Q: What is the target, and where does the binder sit?

A: It is a bacterial protein containing a polymerase nucleotidyl transferase domain. The site spans a helical surface, a neighbouring strand and nearby loops. All structures and binding effects here are inferred by computation, not observed.

Q: The target sequence is MKVNGTLAISDGALEAFCRKWKIQEFALFGSVLRDDFGPDSDVDVLVSFQPGAEWDLFDVVDMQNELATVFGRKVDLFDRGAVEQSRNPFRRRGILRNARVVYARG

The starting nanobody is QVQLQESGGGLVQAGGSLRLSCVASGRSIEDSLNVWFRQAPGKERKFVAAIHGDRTKLAESVKGRFTISRDNAKNTVHLQMNSLKPEDTAVYYCHSFDVEDLYYYWGKGTQVTVSS

Co-folded model of the target and the binder:
């Protein structure tokens, strides 16, 4: 799929990643969705996991490493559950209101 | 807000050792996820080691040779690199995720060059 004017990723690679990690929804947010996305920009992703998935922060490191291969650049992954529980309301709203879903389990 | 500064890189012969340090300012790293990555020329940035609380994780390629640790009093994360190989040549980056603020931080990197 085309993510923006300069970045495209394999739909198959994204689907395989999401199935492996029990992801319910995979969304993009941040500069990847804006005109100021550049060659050095990170890709910010927001994921929700299927019920019963129990991943720790070290699993998140593994996910980010795999996504870096899929996107060809640094990926910062955010768990939607953790974001919704954040005590930082400005950050929470900034992430949740600006996310665009690009994969969802049917 | 949080700034990360790496040090300890340099030129070393194969089989030698280096100790990298990542000093954090602006916030305590005690409860953060702290990670070392490395990037060789023309290649993707790769995971090396992570520490959170009392747990650590190492990439398979460095197990038995590298150790990650944290010094909370100095707000510093270390990467002890032993038995260095030319394949370890890369820029090493310090990376931190603050679970309370939901921010990721990167240092500017330190060069490690291992000559054969």
């Amino acid at each position: 799929m085309k993510v923006n004017g300069t970045l495209a990723i394999s739909d198959g690679a994204l689907e395989a990643f999401c199935r492996k990690w029990k992801i319910q929804e995979f969304a993009l947010f941040g500069s990847v969705l804006r005109d100021d996305f550049g060659p050095d920009s990170d890709v910010d992703v927001l994921v929700s996991f299927q019920p019963g998935a129990e991943w720790d922060l070290f699993d998140v490191v593994d996910m980010q490493n795999e996504l870096a291969t899929v996107f060809g650049r640094k990926v910062d992954l955010f768990d939607r559950g953790a974001v919704e529980q954040s005590r930082n309301p400005f950050r929470r709203r900034g992430i949740l209101r600006n996310a665009r879903v690009v994969y969802a389990r049917g | 807000q949080v700034q990360l500064q790496e040090s300890g890189g340099g030129l070393v012969q194969a089989g030698g050792s280096l100790r990298l340090s990542c000093v954090a300012s602006g916030r305590s790293i005690e409860d953060s996820l702290n990670v070392w990555f490395r990037q060789a020329p023309g290649k993707e940035r790769k995971f090396v080691a992570a520490i959170h609380g009392d747990r650590t994780k190492l990439a398979e390629s460095v197990k038995g040779r590298f150790t990650i640790s944290r010094d909370n009093a100095k707000n510093t994360v270390h990467l002890q690199m032993n038995s260095l190989k030319p394949e370890d040549t890369a820029v090493y980056y310090c990376h931190s995720f603050d679970v309370e603020d939901l921010y990721y931080y990167w240092g500017k990197g330190t060069q490690v060059t291992v000559s054969s």

With each chain numbered sequentially, what does E30R/L102V/Y103D do to the binder?

A: Predicted affinity increases, and this design becomes the template that later substitutions build on. In CDR3, Y103 only packs against target R91, whereas D103 adds a salt bridge, a plausible source of the gain. The smaller V102 keeps target V83 and S86 and picks up A82, but loses F78 and R91. Position 30 in CDR1 has no steady contact either way.

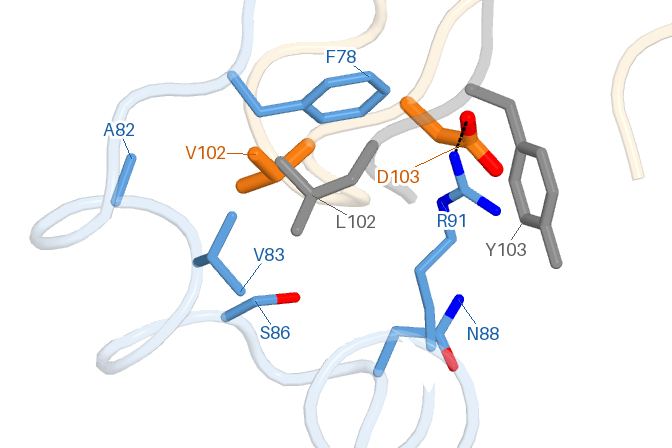
L102V/Y103D near target A82, V83 and R91, with old side chains gray, new ones orange and target residues blue. Here and below, any dashes link polar atoms that lie close in one sampled model; only those that persist from model to model count as bonds in the text.

Q: What about R55N/D101N/Y104V?

A: It ranks worse, so the template stays. In CDR3, Y104 packs on target Q64, D76, L77 and F78 and hydrogen-bonds to Q64 and the L77 backbone; short, nonpolar valine keeps only F78. In CDR2, neutral N55 loses the salt bridge to target D56. Either loss could matter, while position 101 stays peripheral.

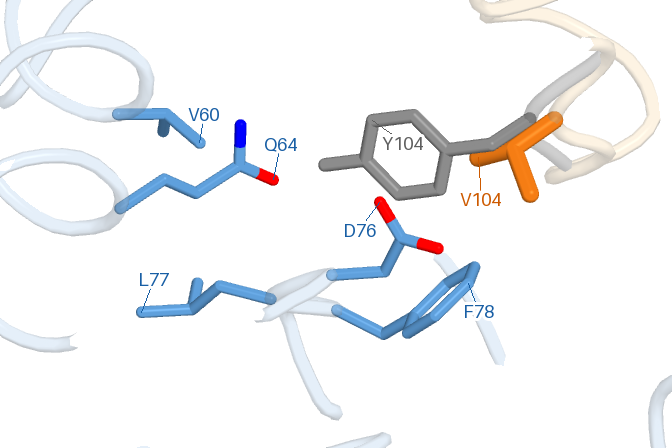
Y104V near target Q64, L77 and F78.

Q: And L33M/H52Y/Y104W?

A: Predicted binding is stronger, and all three carry forward. Flexible M33 in CDR1 adds target F58 to leucine's contacts with L57 and V61. Y52 in CDR2 lies against target L57 and F58, as histidine does. W104 retains tyrosine's hydrogen bonds, though not its packing on L77, and binder H95 gains a hydrogen bond to target D76. Fuller coverage of nonpolar surface may explain the gain.

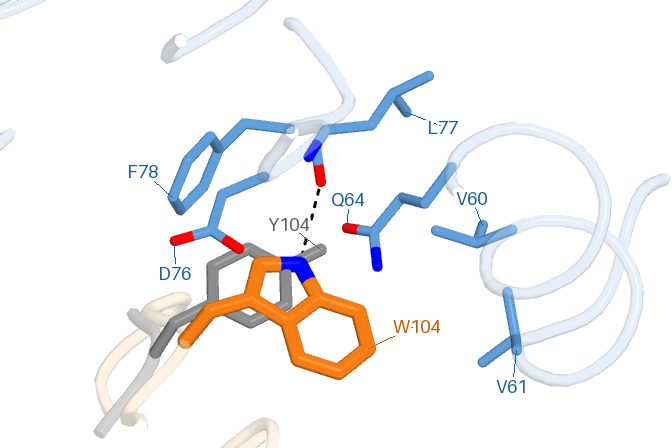
Y104W near target Q64, D76, L77 and F78.

Q: How does M33F/D103R/W104Y fare?

A: Predicted affinity decreases sharply. R103 replaces the salt bridge to target R91 with neighbouring positive charges, a likely penalty. F33 and Y104 keep much the same partners as before, although binder H95 loses its bond to target D76.

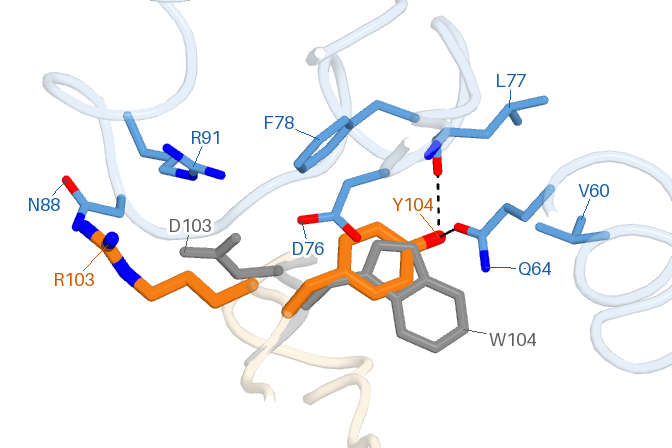
W104Y/D103R near target Q64, F78 and R91.

Q: What follows from R55L/V102L?

A: The design ranks far worse. L55 still touches target F58 but cannot pair with D56. L102 trades target V83 for S86 and lacks the backbone hydrogen bond to R91 that V102 makes in this template. Both lost polar contacts may contribute.

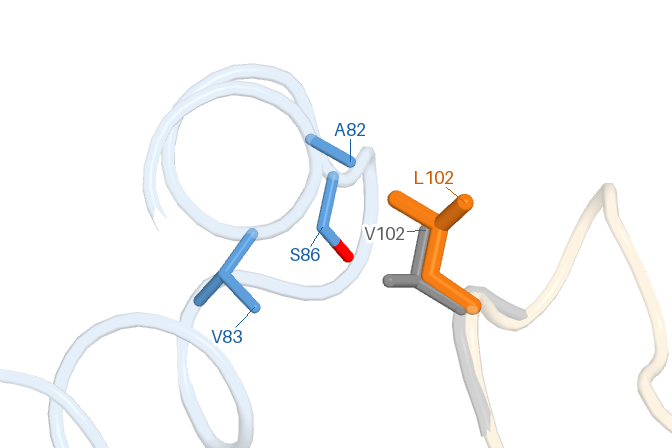
V102L near target A82, V83 and S86.

Q: What about A50I/I51K/K57I, all in CDR2?

A: Predicted binding is much weaker. Binder I57 keeps target F58 but gives up lysine's salt bridge to D62. The bulkier I50 reaches target V61 while framework F47 loses it, suggesting crowding. Position 51 goes from grazing target F58 to no steady contact.

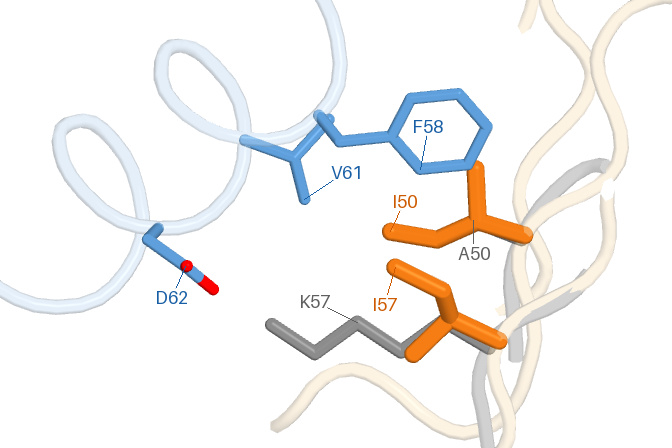
A50I/K57I near target F58, V61 and D62.

Q: And V102L/D103E/W104R?

A: There is a large decrease in predicted affinity. R104 forms a salt bridge with target D76, but sits near positive K74 and loses tryptophan's hydrogen bonds and F78 packing. E103 no longer pairs with target R91, so charge alone does not secure that bridge. L102 reaches target F78 but drops the backbone bond to R91.

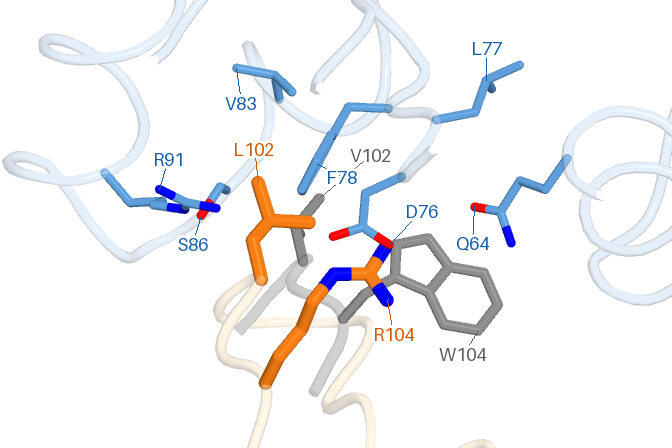
W104R/V102L near target D76, F78 and R91.

Q: How does M33I/F97Y/W104Y compare?

A: It ranks worse. Branched I33 loses target V61, and Y104 offers a smaller ring with the same hydrogen bonds. In CDR3, Y97 packs on target L57 just as phenylalanine does. Reduced nonpolar coverage is a possible cause.

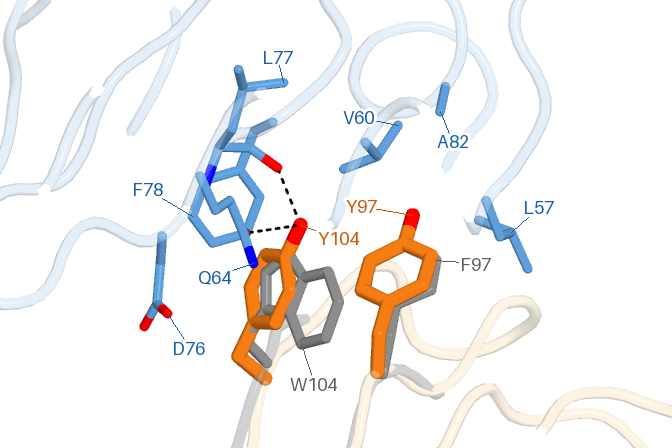
W104Y/F97Y near target L57, Q64 and F78.

Q: What does I51V/F97Y do?

A: Predicted affinity increases, making this the template. Direct contacts do not explain it: position 51 still only grazes target F58, and the ring at 97 still meets L57. Elsewhere, binder F47 gains a backbone hydrogen bond to target N65, and binder H95 switches from D76 to Q64. A small shift in fit may be responsible.

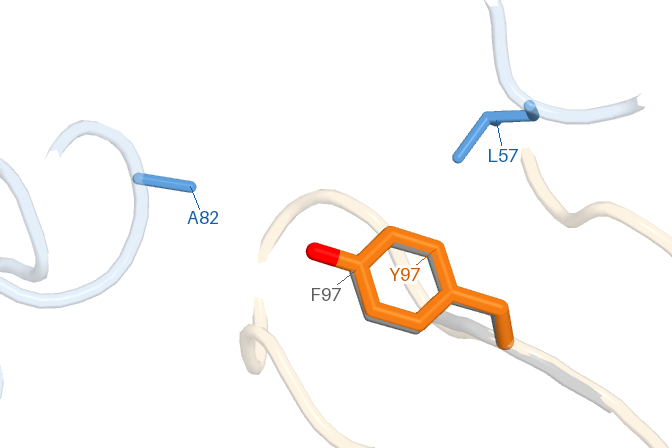
F97Y near target L57 and A82.

Q: What about K57Y/D103I/W104Y?

A: Predicted binding is far weaker. Binder Y57 and I103 still pack on target F58 and R91 respectively, but the salt bridges to D62 and R91 disappear. Packing seems a poor replacement for charge pairing, though the smaller ring at 104 may share the blame.

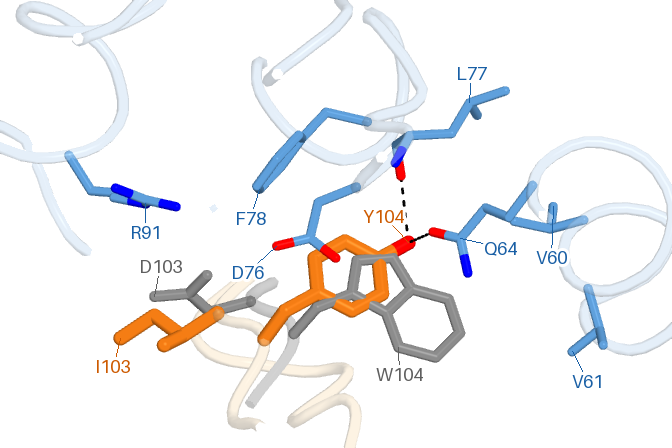
W104Y/D103I near target Q64, F78 and R91.

Q: And V35R/T56Y/Y97D?

A: It ranks far worse, with no reliable binding pose. In the template, V35 in CDR1 touches target V61 and Y97 touches L57, so charges here plausibly clash with a nonpolar surface. Binder T56 in CDR2 only brushes target F58.

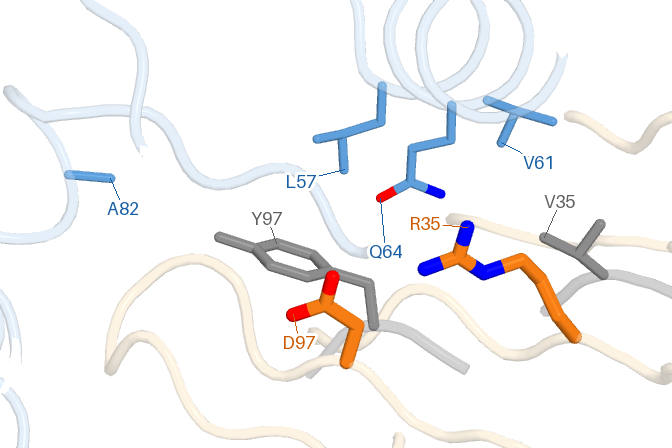
V35R/Y97D near target L57 and V61.

Q: What happens with M33L/W104Y?

A: Restoring these starting residues decreases predicted affinity greatly. L33 keeps methionine's partners, Y104 keeps tryptophan's, and binder H95 loses its bond to target Q64. Contacts explain little of so large a drop, but at least one of M33 and W104 appears important.

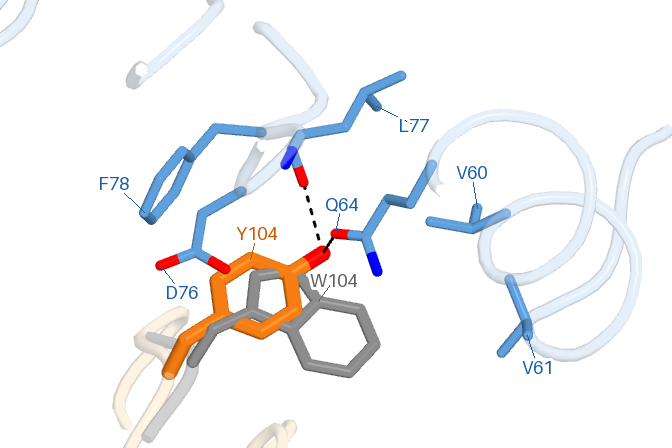
W104Y near target Q64, D76, L77 and F78.

Q: How about R55P/Y97W/D101G?

A: Predicted binding is much weaker, and the placement is too uncertain to read contacts. Proline cannot make arginine's bridge to target D56, and tryptophan may be too large beside target L57. Glycine at the peripheral position 101 could loosen CDR3.

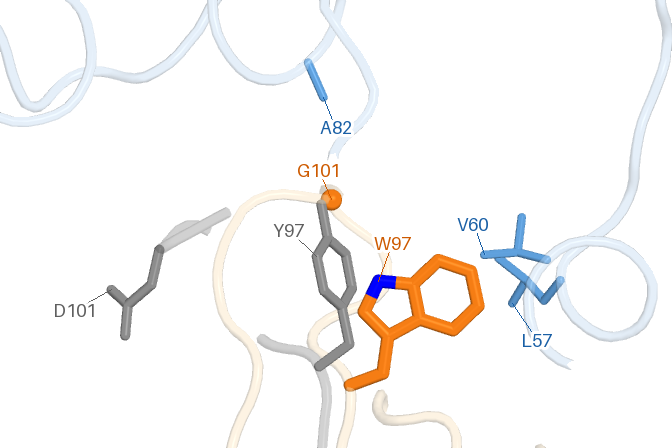
Y97W/D101G near target L57, V60 and A82.

Q: And Y52E/Y97N/V102F?

A: This ranks far worse and has no dependable pose. Aromatic rings that cover target L57, and at position 52 also F58, become polar side chains, probably a poor match. F102 also adds bulk where valine meets target A82, V83 and S86.

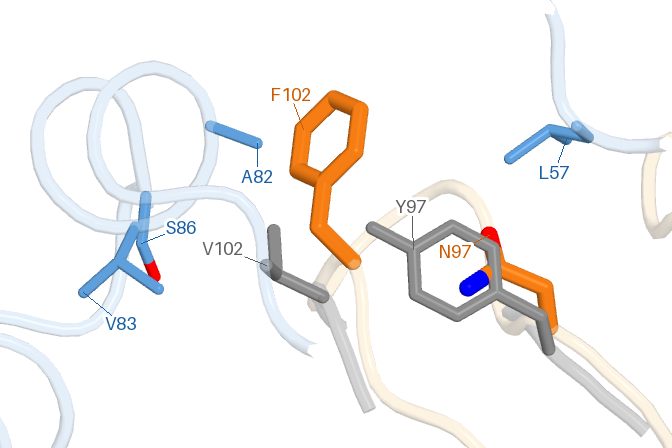
V102F/Y97N near target L57, A82 and V83.

Q: What does Y97R/D101G give?

A: Predicted affinity decreases steeply, again without a trustworthy pose. Arginine puts a charge where tyrosine covers target L57. Because D101 only skims target R91, position 97 is the likelier cause, though a more flexible loop could contribute.

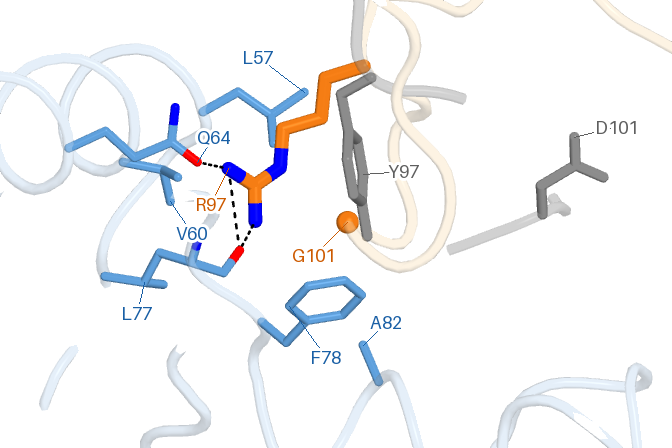
Y97R/D101G near target L57, F78 and A82.

Q: What about M33F/Y52M/V102F?

A: The design ranks much worse. F33 and M52 keep the same partners around target L57 and F58, while F102 trades V83 for Q85. Binder F47 and H95 lose their bonds to target N65 and Q64, with H95 returning to D76. The altered shapes may disturb the overall fit.

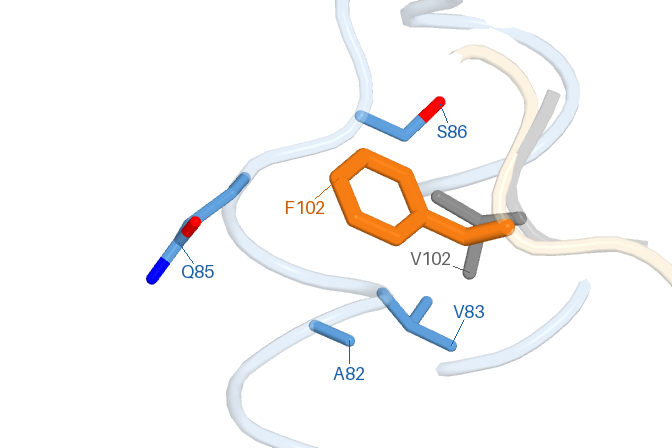
V102F near target A82, V83, Q85 and S86.

Q: How does R55Y/Y97L fare?

A: Predicted binding is far weaker. Y55 keeps target F58 but loses the D56 bridge, and L97 hardly reaches target L57. Being nonpolar may not suffice at 97 without a ring's reach.

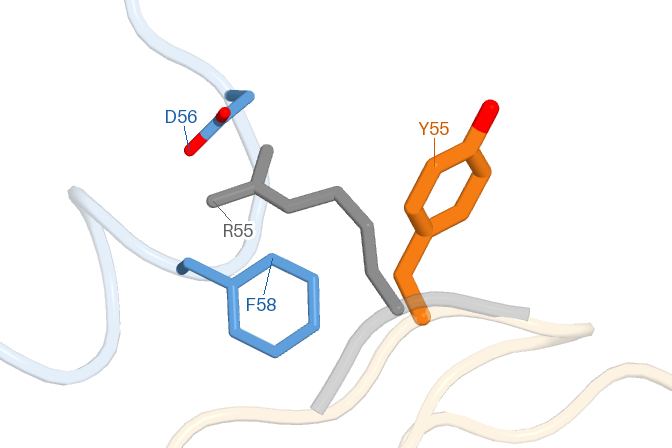
R55Y near target D56 and F58.

Q: And M33V/T56I/Y97H?

A: Predicted affinity decreases by a wide margin. The shorter V33 loses target V61, as does binder V35, and framework R45 leaves target K74. H97 still meets target L57 but is more polar, and binder I56 remains marginal. Thinner coverage of the nonpolar patch is a reasonable explanation.

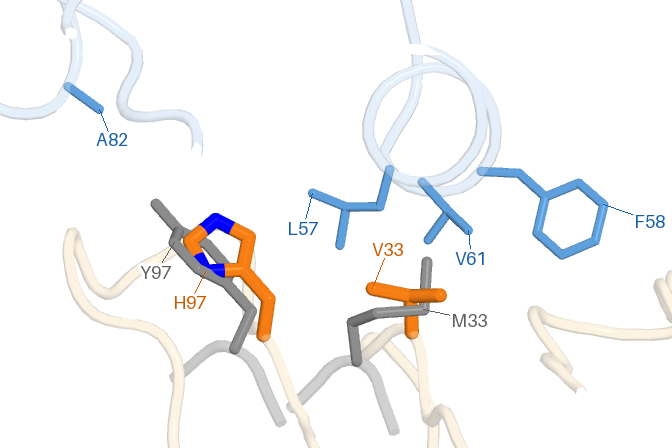
M33V/Y97H near target L57, F58 and V61.

Q: Which design is best overall?

A: The template carrying E30R/L33M/I51V/H52Y/F97Y/L102V/Y103D/Y104W ranks far better than the start and has a confidently predicted interface.

Its sequence is QVQLQESGGGLVQAGGSLRLSCVASGRSIRDSMNVWFRQAPGKERKFVAAVYGDRTKLAESVKGRFTISRDNAKNTVHLQMNSLKPEDTAVYYCHSYDVEDVDWYWGKGTQVTVSS

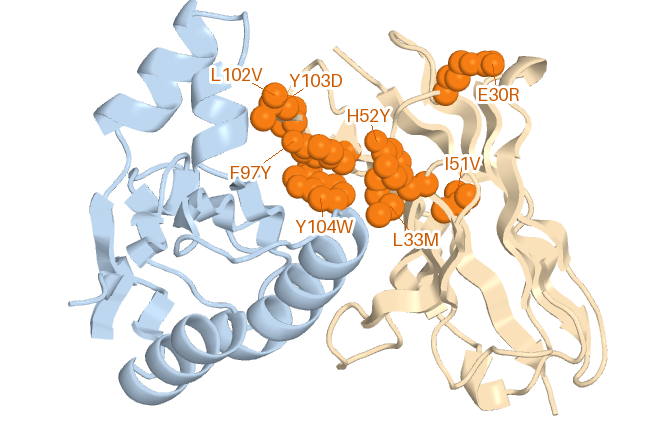
The final complex, with the target pale blue, the binder pale orange and side chains that differ from the start as orange spheres.

Q: What does this target want from a binder?

A: The predictions favor nonpolar and aromatic coverage of target L57, F58 and V61, supplied by binder M33, V35, F37, F47, A50, Y52 and Y97. Around that patch they favor complementary charges: binder R55 with target D56, K57 with D62, and D103 with R91. In CDR3 they prefer compact V102 against target A82, V83 and S86, and broad W104 packing on target F78 while hydrogen-bonding to Q64 and the L77 backbone.

They disfavor removing those salt bridges, putting charge on the nonpolar patch, placing a positive residue beside target R91, enlarging binder position 50 or 102, and losing the ring at 97 or 104. Since every design changes several residues, these preferences are inferred from combinations.